# Side-chain changes in a minibinder against a Hymenobacter nucleotide kinase

The target was a nucleotide kinase from Hymenobacter.

Target sequence: MVIHLLSGPIRSGKTTRLRRWAAGRPDVAGLLMPTDAHGRRYFLDMATGLQWPASARPGQWPVVSIGRFQFAPAAFGWANAALSGAAEAPPAWLVVDEIGPLELRGAGLAPALRQLLEAETRPQHLVLVVRAALVEQVMQHFGLARWPVVPFREQR

Starting binder sequence: SRREKFREELKEFREEGDEMYQQFYRVIKKKNFKSLEERRKLERRIQKVMLGFFRYKQKLLLEQFRKQ

Computed backbone of the complex, before any changes:
Amino acid sequence: MVIHLLSGPIRSGKTTRLRRWAAGRPDVAGLLMPTDAHGRRYFLDMATGLQWPASARPGQWPVVSIGRFQFAPAAFGWANAALSGAAEAPPAWLVVDEIGPLELRGAGLAPALRQLLEAETRPQHLVLVVRAALVEQVMQHFGLARWPVVPFREQR
Amino acid sequence: SRREKFREELKEFREEGDEMYQQFYRVIKKKNFKSLEERRKLERRIQKVMLGFFRYKQKLLLEQFRKQ
């Protein structure tokens, strides 16, 4: 397995790049977290087209807070199930968007990511979206140095 | 009251379930499948996601009930 890191500034269009790159590629699956027309985040299962709101609804409790963003906790149940399902019959390219502070605490997408990293059958290529400031911590936390790690490039 | 909050969460869970089933229907209806196998594969994938959400939500509700 080769790990491709996609890192860059916030709002650098990483999700749009991934969607565009994946278009017309039959061996790409995974989980994206795009933003809708109202600025709300949602999870997208790339292979199925299923979507689910990630942002908490007004008045919803409990919530998971990351900075100013409030997420619905059950949305991570949806997201981990989608990612684990994609990883069970792994594609050539598996995408995970995004690994951040929640995952460094063992929450967010960490359960499904750990499961796929420890599985006997893994994708040939794993694309991880990680903030530049967190790359070292994410690499240490998940033991990613066990595999070759390269920058993501659309030309592959 | 605690019972009222629990009833509200159950109602929300039912509404989320209905919404997720409607999305499943829409995704399957809109796809141009090349084969029956392709359709069946997509349906199984969607069902796993739905089941994962329902199991996780049920677990959260039970934990909230027991801790109170």

All structures and outcomes below are computed predictions, and none has been measured experimentally.

## Step 1: Met20 to Leu

The variant with Met20 to Leu, in the binder's first helix, behaved in the model as a compromised binder. Met20 had packed against target Trp52 and Trp78, whereas the variant had no reliable docking position. Branched leucine may fit these rings less well than flexible methionine. The starting design remained the incumbent, the best design so far.

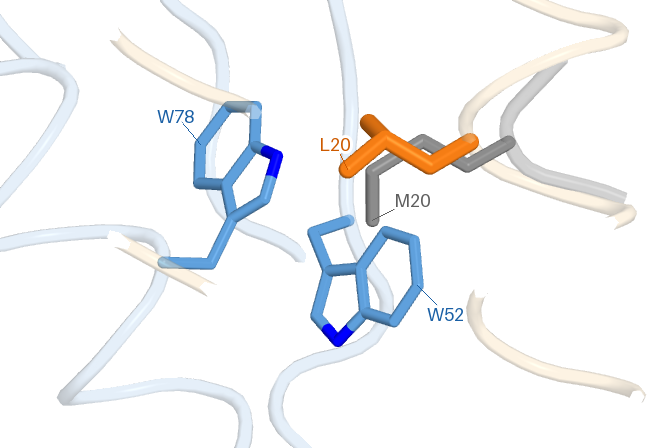
Met20 to Leu beside target Trp52 and Trp78, with the old side chain gray, the new one orange and target residues blue. In every panel, a dashed line is a polar contact in that particular model; the text counts only contacts that most of the models share.

## Step 2: Glu16 to Val and Gln23 to Phe

With Glu16 to Val and Gln23 to Phe, the binder ranked below the incumbent in predicted binding. In the first helix, Glu16 had rested on target Trp52, while Gln23 had packed against target Leu50 and Gln51 and hydrogen-bonded to the Gln51 backbone. Phenylalanine's side chain cannot make that bond, a possible reason why the variant's placement was uncertain.

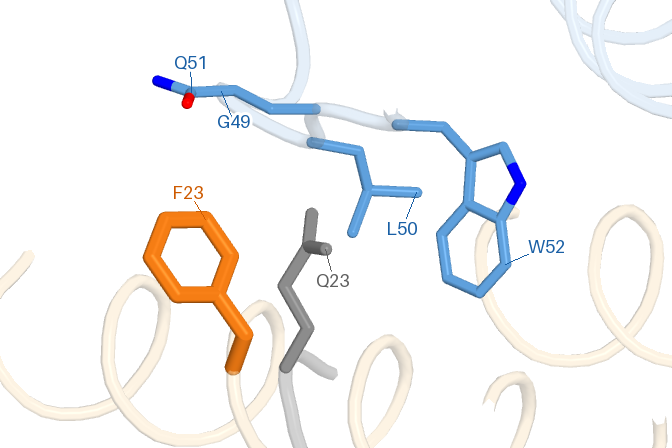
Gln23 to Phe, overlaid on the earlier design's pose, near target Leu50, Gln51 and Trp52.

## Step 3: Glu16 to Leu and Leu60 to Phe

According to the prediction, the variant with Glu16 to Leu and Leu60 to Phe bound worse than the incumbent. Leu60, in the second helix, had lain against target Pro73 and Ala74. Either added bulk there or the lost charge beside target Trp52 could have mattered, but no dependable complex emerged to distinguish them.

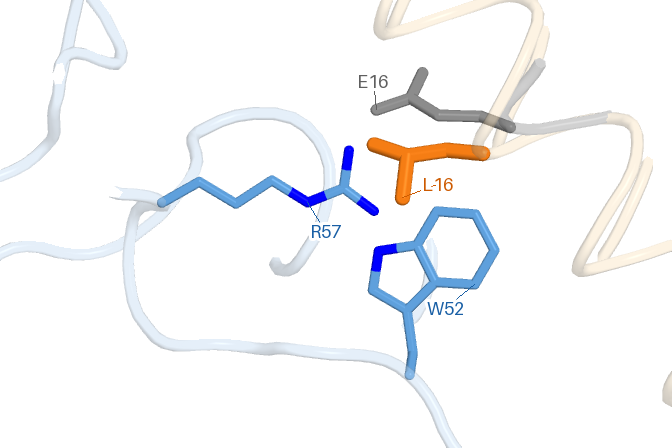
Glu16 to Leu near target Trp52 and Arg57.

## Step 4: Gln23 to Ser and Leu42 to Gln

Changing Gln23 to Ser and Leu42 to Gln was expected to make the binder bind worse. The variant could not be placed with confidence. Serine was probably too short to reach the backbone of target Gln51, and glutamine put a polar group where second-helix Leu42 had packed on target Thr48.

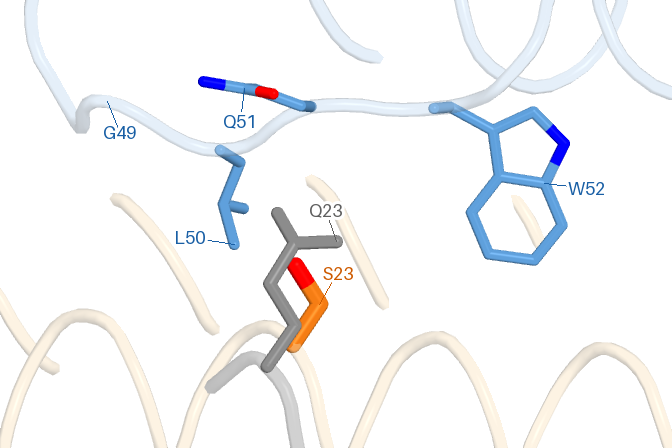
Gln23 to Ser near target Leu50, Gln51 and Trp52.

## Step 5: Glu16 to Arg and Glu19 to Gln

Introduced into the incumbent, Glu16 to Arg and Glu19 to Gln loosened predicted binding. Both first-helix glutamates had leaned on target Trp52, and no clear binding mode survived their replacement. The more positive surface may have been unfavorable near target Arg57.

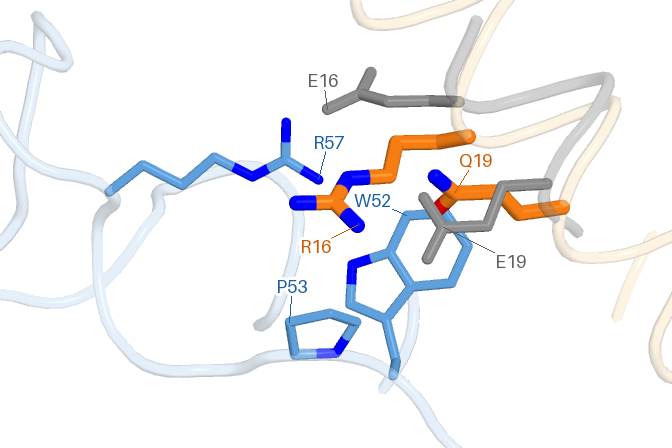
Glu16 to Arg and Glu19 to Gln near target Trp52, Pro53 and Arg57.

## Step 6: Val27 to Ile and Val49 to Ile

The variant with Val27 to Ile and Val49 to Ile behaved as an improved binder in the model. In the first helix, Val27 had only grazed the target, whereas Ile27 packed on its Leu50. In the second, Ile49 kept valine's contacts with target Leu50, Trp78 and Ala82 and also reached Asp45. Binder Glu12 gained packing on target Arg57.

The slightly larger side chains plausibly filled space around this hydrophobic patch, though their contributions were not separated. Both changes passed into the new incumbent.

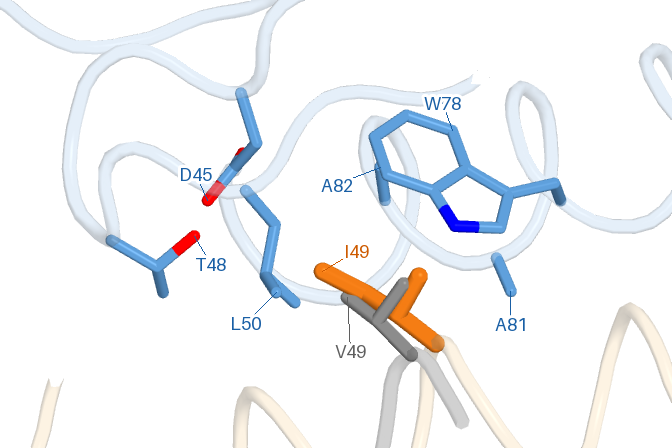
Val49 to Ile among target Asp45, Leu50, Trp78 and Ala82.

## Step 7: Lys5 to Gln and Phe24 to Leu

With Lys5 to Gln and Phe24 to Leu, both in the first helix, predicted binding fell below that of the incumbent. Neither residue at position 5 held a steady contact. Phe24's faint contact with target Leu50 disappeared, as did binder Lys48's packing on target Gly85. These small differences did not clearly explain the result.

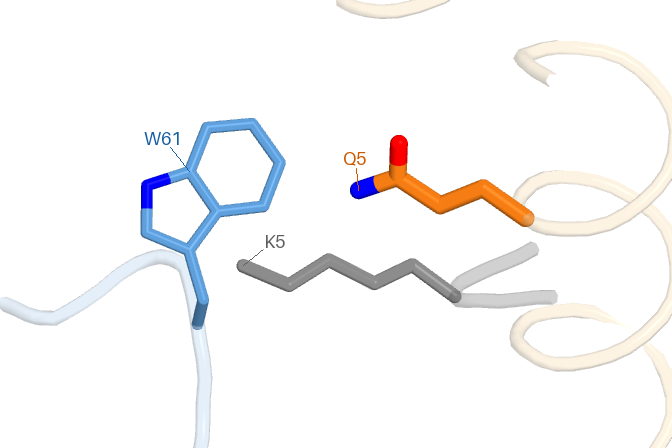
Lys5 to Gln shown with target Trp61.

## Step 8: Arg45 to Val and Gln64 to Leu

The variant with Arg45 to Val and Gln64 to Leu was predicted to bind far worse than the incumbent. In the second helix, Arg45 had packed on target Thr48 and Ala86, and Gln64 had brushed target Trp61 and Pro62. The variant's position was unresolved. Valine lacks arginine's reach and favors helices less, but either change could have been responsible.

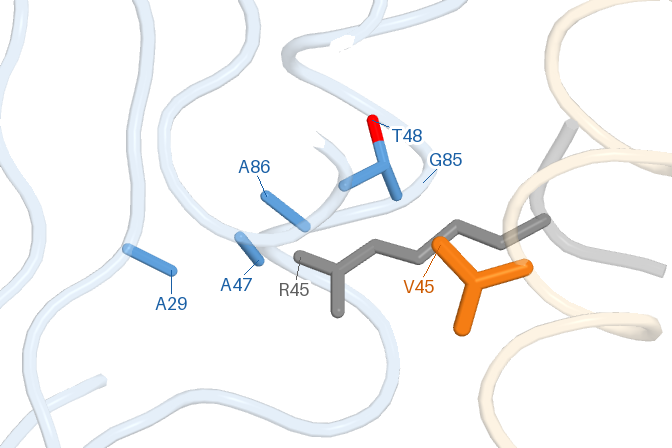
Arg45 to Val near target Thr48, Gly85 and Ala86.

## Step 9: Phe53 to Ala

Changing Phe53 to Ala was expected to weaken binding. From the second helix, the phenyl ring had touched target Trp52, Ala74 and Trp78; alanine reached only Trp78. Other contacts shifted: binder Met20 gained target Leu50, for example, while binder Glu19 lost target Trp52. The gains apparently did not compensate for removing a large hydrophobic group from the center of the interface.

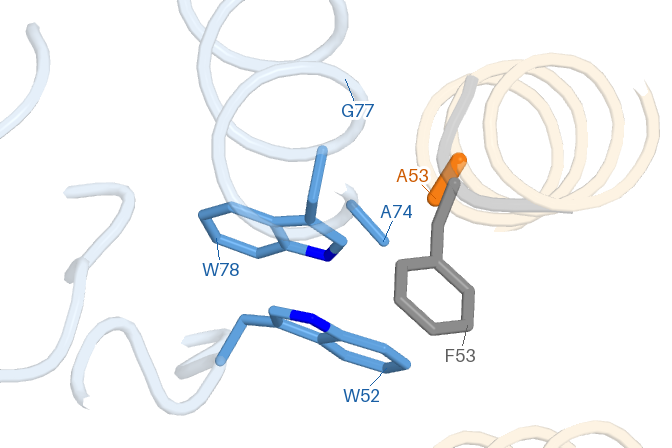
Phe53 to Ala beside target Trp52, Ala74 and Trp78.

## Step 10: Met20 to Tyr

Placed in the incumbent, Met20 to Tyr loosened modelled binding. Tyrosine made no lasting target contact, and the salt bridge from binder Glu16 to target Arg57 was lost, along with binder Glu19's packing on target Trp52. Together with the leucine result, this suggested that the site at target Trp52 and Trp78 suited a slender, flexible chain.

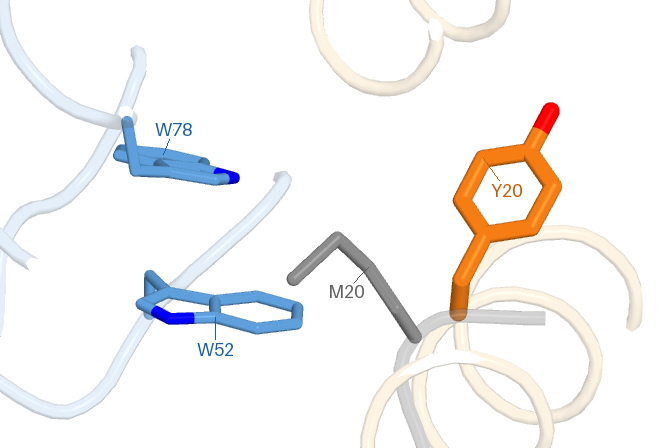
Met20 to Tyr near target Trp52 and Trp78.

## Step 11: Arg45 to Glu and Phe53 to Leu

The variant with Arg45 to Glu and Phe53 to Leu behaved in the model as a severely compromised binder, with no trustworthy docking position. Glutamate reversed the charge near target Asp45, and leucine removed the ring that had met target Trp52 and Trp78. Repulsion and poorer packing may both have contributed.

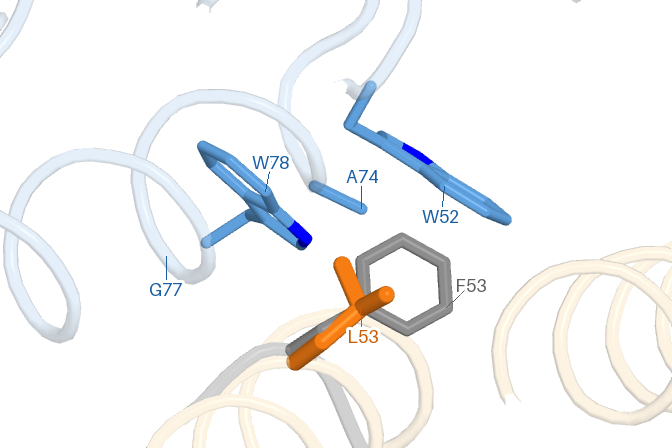
Phe53 to Leu, overlaid on the earlier design's pose, near target Trp52, Ala74 and Trp78.

## Step 12: Glu9 to Gln

With Glu9 to Gln, the binder ranked above the incumbent in predicted binding. Glu9, early in the first helix, had made no steady contact. Gln9 packed on target Trp61 and hydrogen-bonded to its backbone, perhaps because an amide can donate a hydrogen bond where a carboxylate cannot. Binder Glu12, Gln23 and Gln64 also gained packing on target Gln60, Gln51 and Trp61, respectively. This variant became the incumbent.

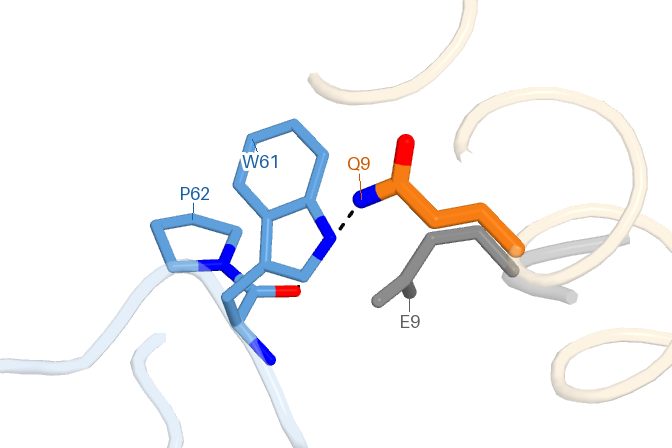
Glu9 to Gln beside target Trp61 and Pro62.

## Step 13: Glu16 to Leu and Gln64 to Lys

According to the prediction, the variant with Glu16 to Leu and Gln64 to Lys bound far worse than the incumbent. Glu16 had packed on target Trp52 and formed a salt bridge with target Arg57, which leucine cannot do. Lysine added a charge where Gln64 had met target Trp61. Without a credible modelled complex, these effects could not be separated.

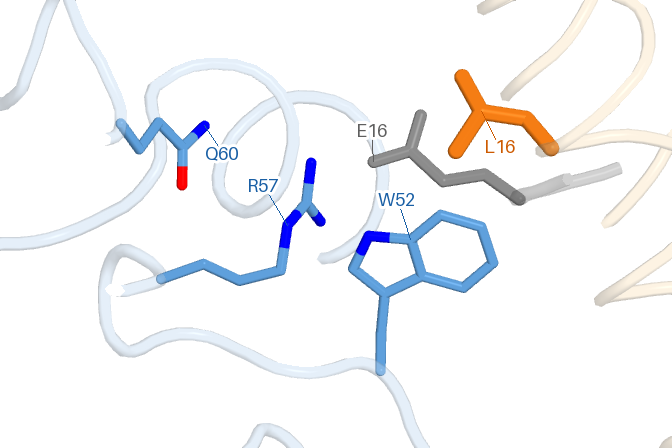
Glu16 to Leu near target Trp52, Arg57 and Gln60.

## Step 14: Ile27 to Leu and Leu60 to Met

Changing Ile27 to Leu and Leu60 to Met was expected to weaken binding greatly. Leu27 kept target Leu50 and added Thr48, while Met60 exchanged a marginal contact with target Ala74 for packing on Pro62 and Pro73. However, binder Glu12 lost its packing on target Arg57 and Gln60, and binder Gln23 its packing on target Gln51. The local gains may have come at the cost of displacing the first helix.

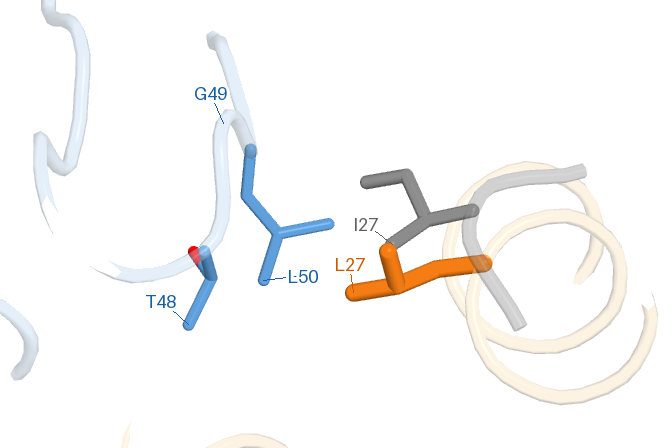
Ile27 to Leu beside target Thr48, Gly49 and Leu50.

## Step 15: Glu16 to Pro and Lys57 to Asn

Built into the incumbent, Glu16 to Pro and Lys57 to Asn sharply loosened predicted binding and left the docking uncertain. Proline could not pair with target Arg57 and probably distorted the first helix. In the second helix, asparagine shortened a side chain that had reached target Ala74.

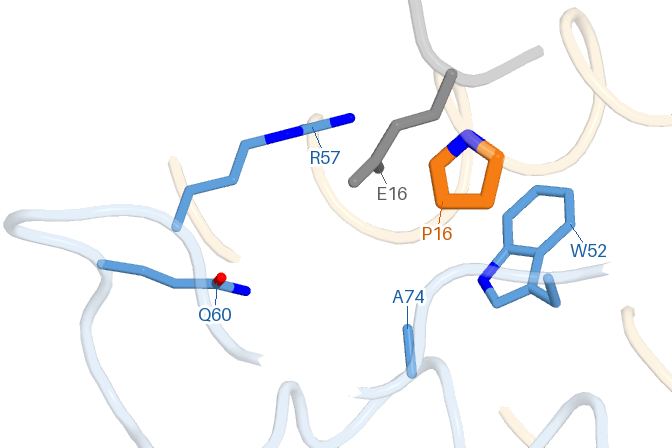
Glu16 to Pro shown with target Trp52, Arg57, Gln60 and Ala74.

## Step 16: Gln64 to Asn

The Gln64 to Asn variant behaved in the model as a badly compromised binder. Asparagine, one methylene shorter, lost the contact with target Trp61. Binder Gln9's hydrogen bond to the Trp61 backbone also vanished, as did binder Glu12's packing on target Gln60. Glutamine's length seemed to help both helices engage this target loop.

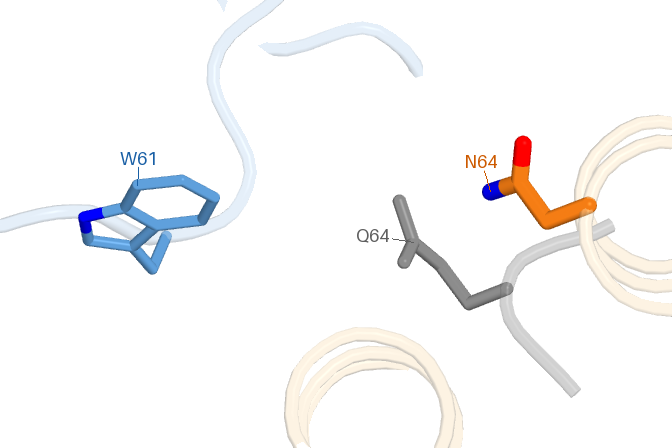
Gln64 to Asn near target Trp61.

## Step 17: Lys31 to Arg and Gln68 to Ile

With Lys31 to Arg and Gln68 to Ile, the binder outranked the incumbent in predicted binding. In the loop between the helices, Lys31 had held no steady contact, whereas Arg31 hydrogen-bonded to the backbone of target Thr48. The C-terminal residue had no consistent contact before or after. Arginine's longer reach offered a plausible explanation, although it was not tested alone. Both changes were kept.

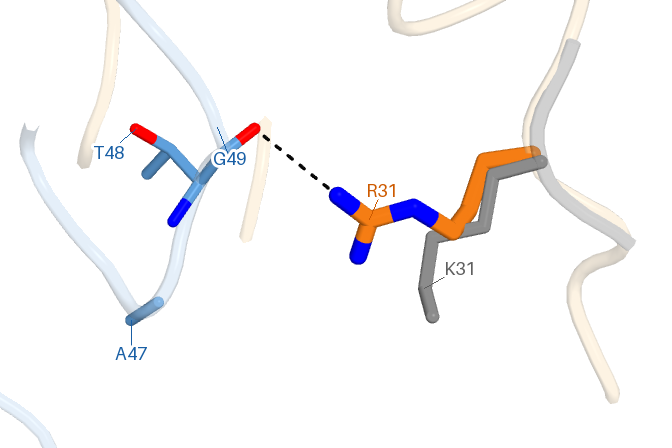
Lys31 to Arg beside target Ala47, Thr48 and Gly49.

## The final design and the target's preferences

The step 17 variant was the best overall, with a confidently modelled interface and far better predicted binding than the start. It carried Glu9 to Gln, Val27 to Ile, Lys31 to Arg, Val49 to Ile and Gln68 to Ile.

Final binder sequence: SRREKFREQLKEFREEGDEMYQQFYRIIKKRNFKSLEERRKLERRIQKIMLGFFRYKQKLLLEQFRKI

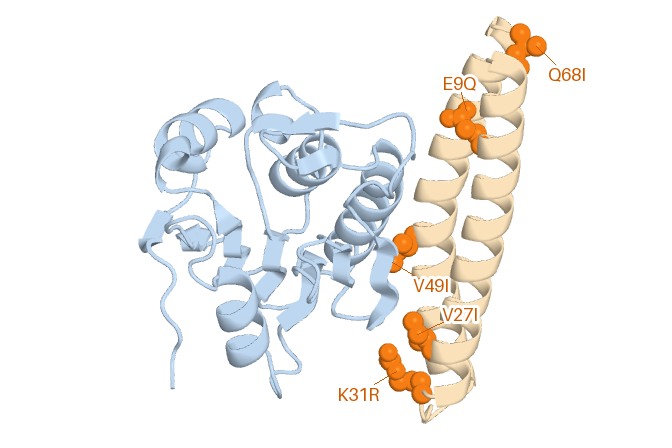
The final complex, with the target pale blue, the binder pale orange and side chains differing from the start as orange spheres.

The predictions favored a close hydrophobic fit over target Leu50, Trp52 and Trp78, supplied by the binder's flexible Met20, aromatic Phe53 and isoleucines at 27 and 49. Around this core they favored long polar side chains: binder Gln9 and Gln64 at target Trp61, and binder Gln23 and Arg31 bonding to the backbones of target Gln51 and Thr48. Charges were complementary in the final model, with binder Glu12 and Glu16 paired with target Arg57, binder Arg45 with target Asp45, and binder Lys48 with target Glu88.

The predictions most directly disfavored branched or aromatic replacements for binder Met20, truncation of Phe53 and shortening of Gln64. Every variant that replaced Glu16, Gln23, Arg45 or Leu60 also fared worse, although those changes were only ever made in pairs.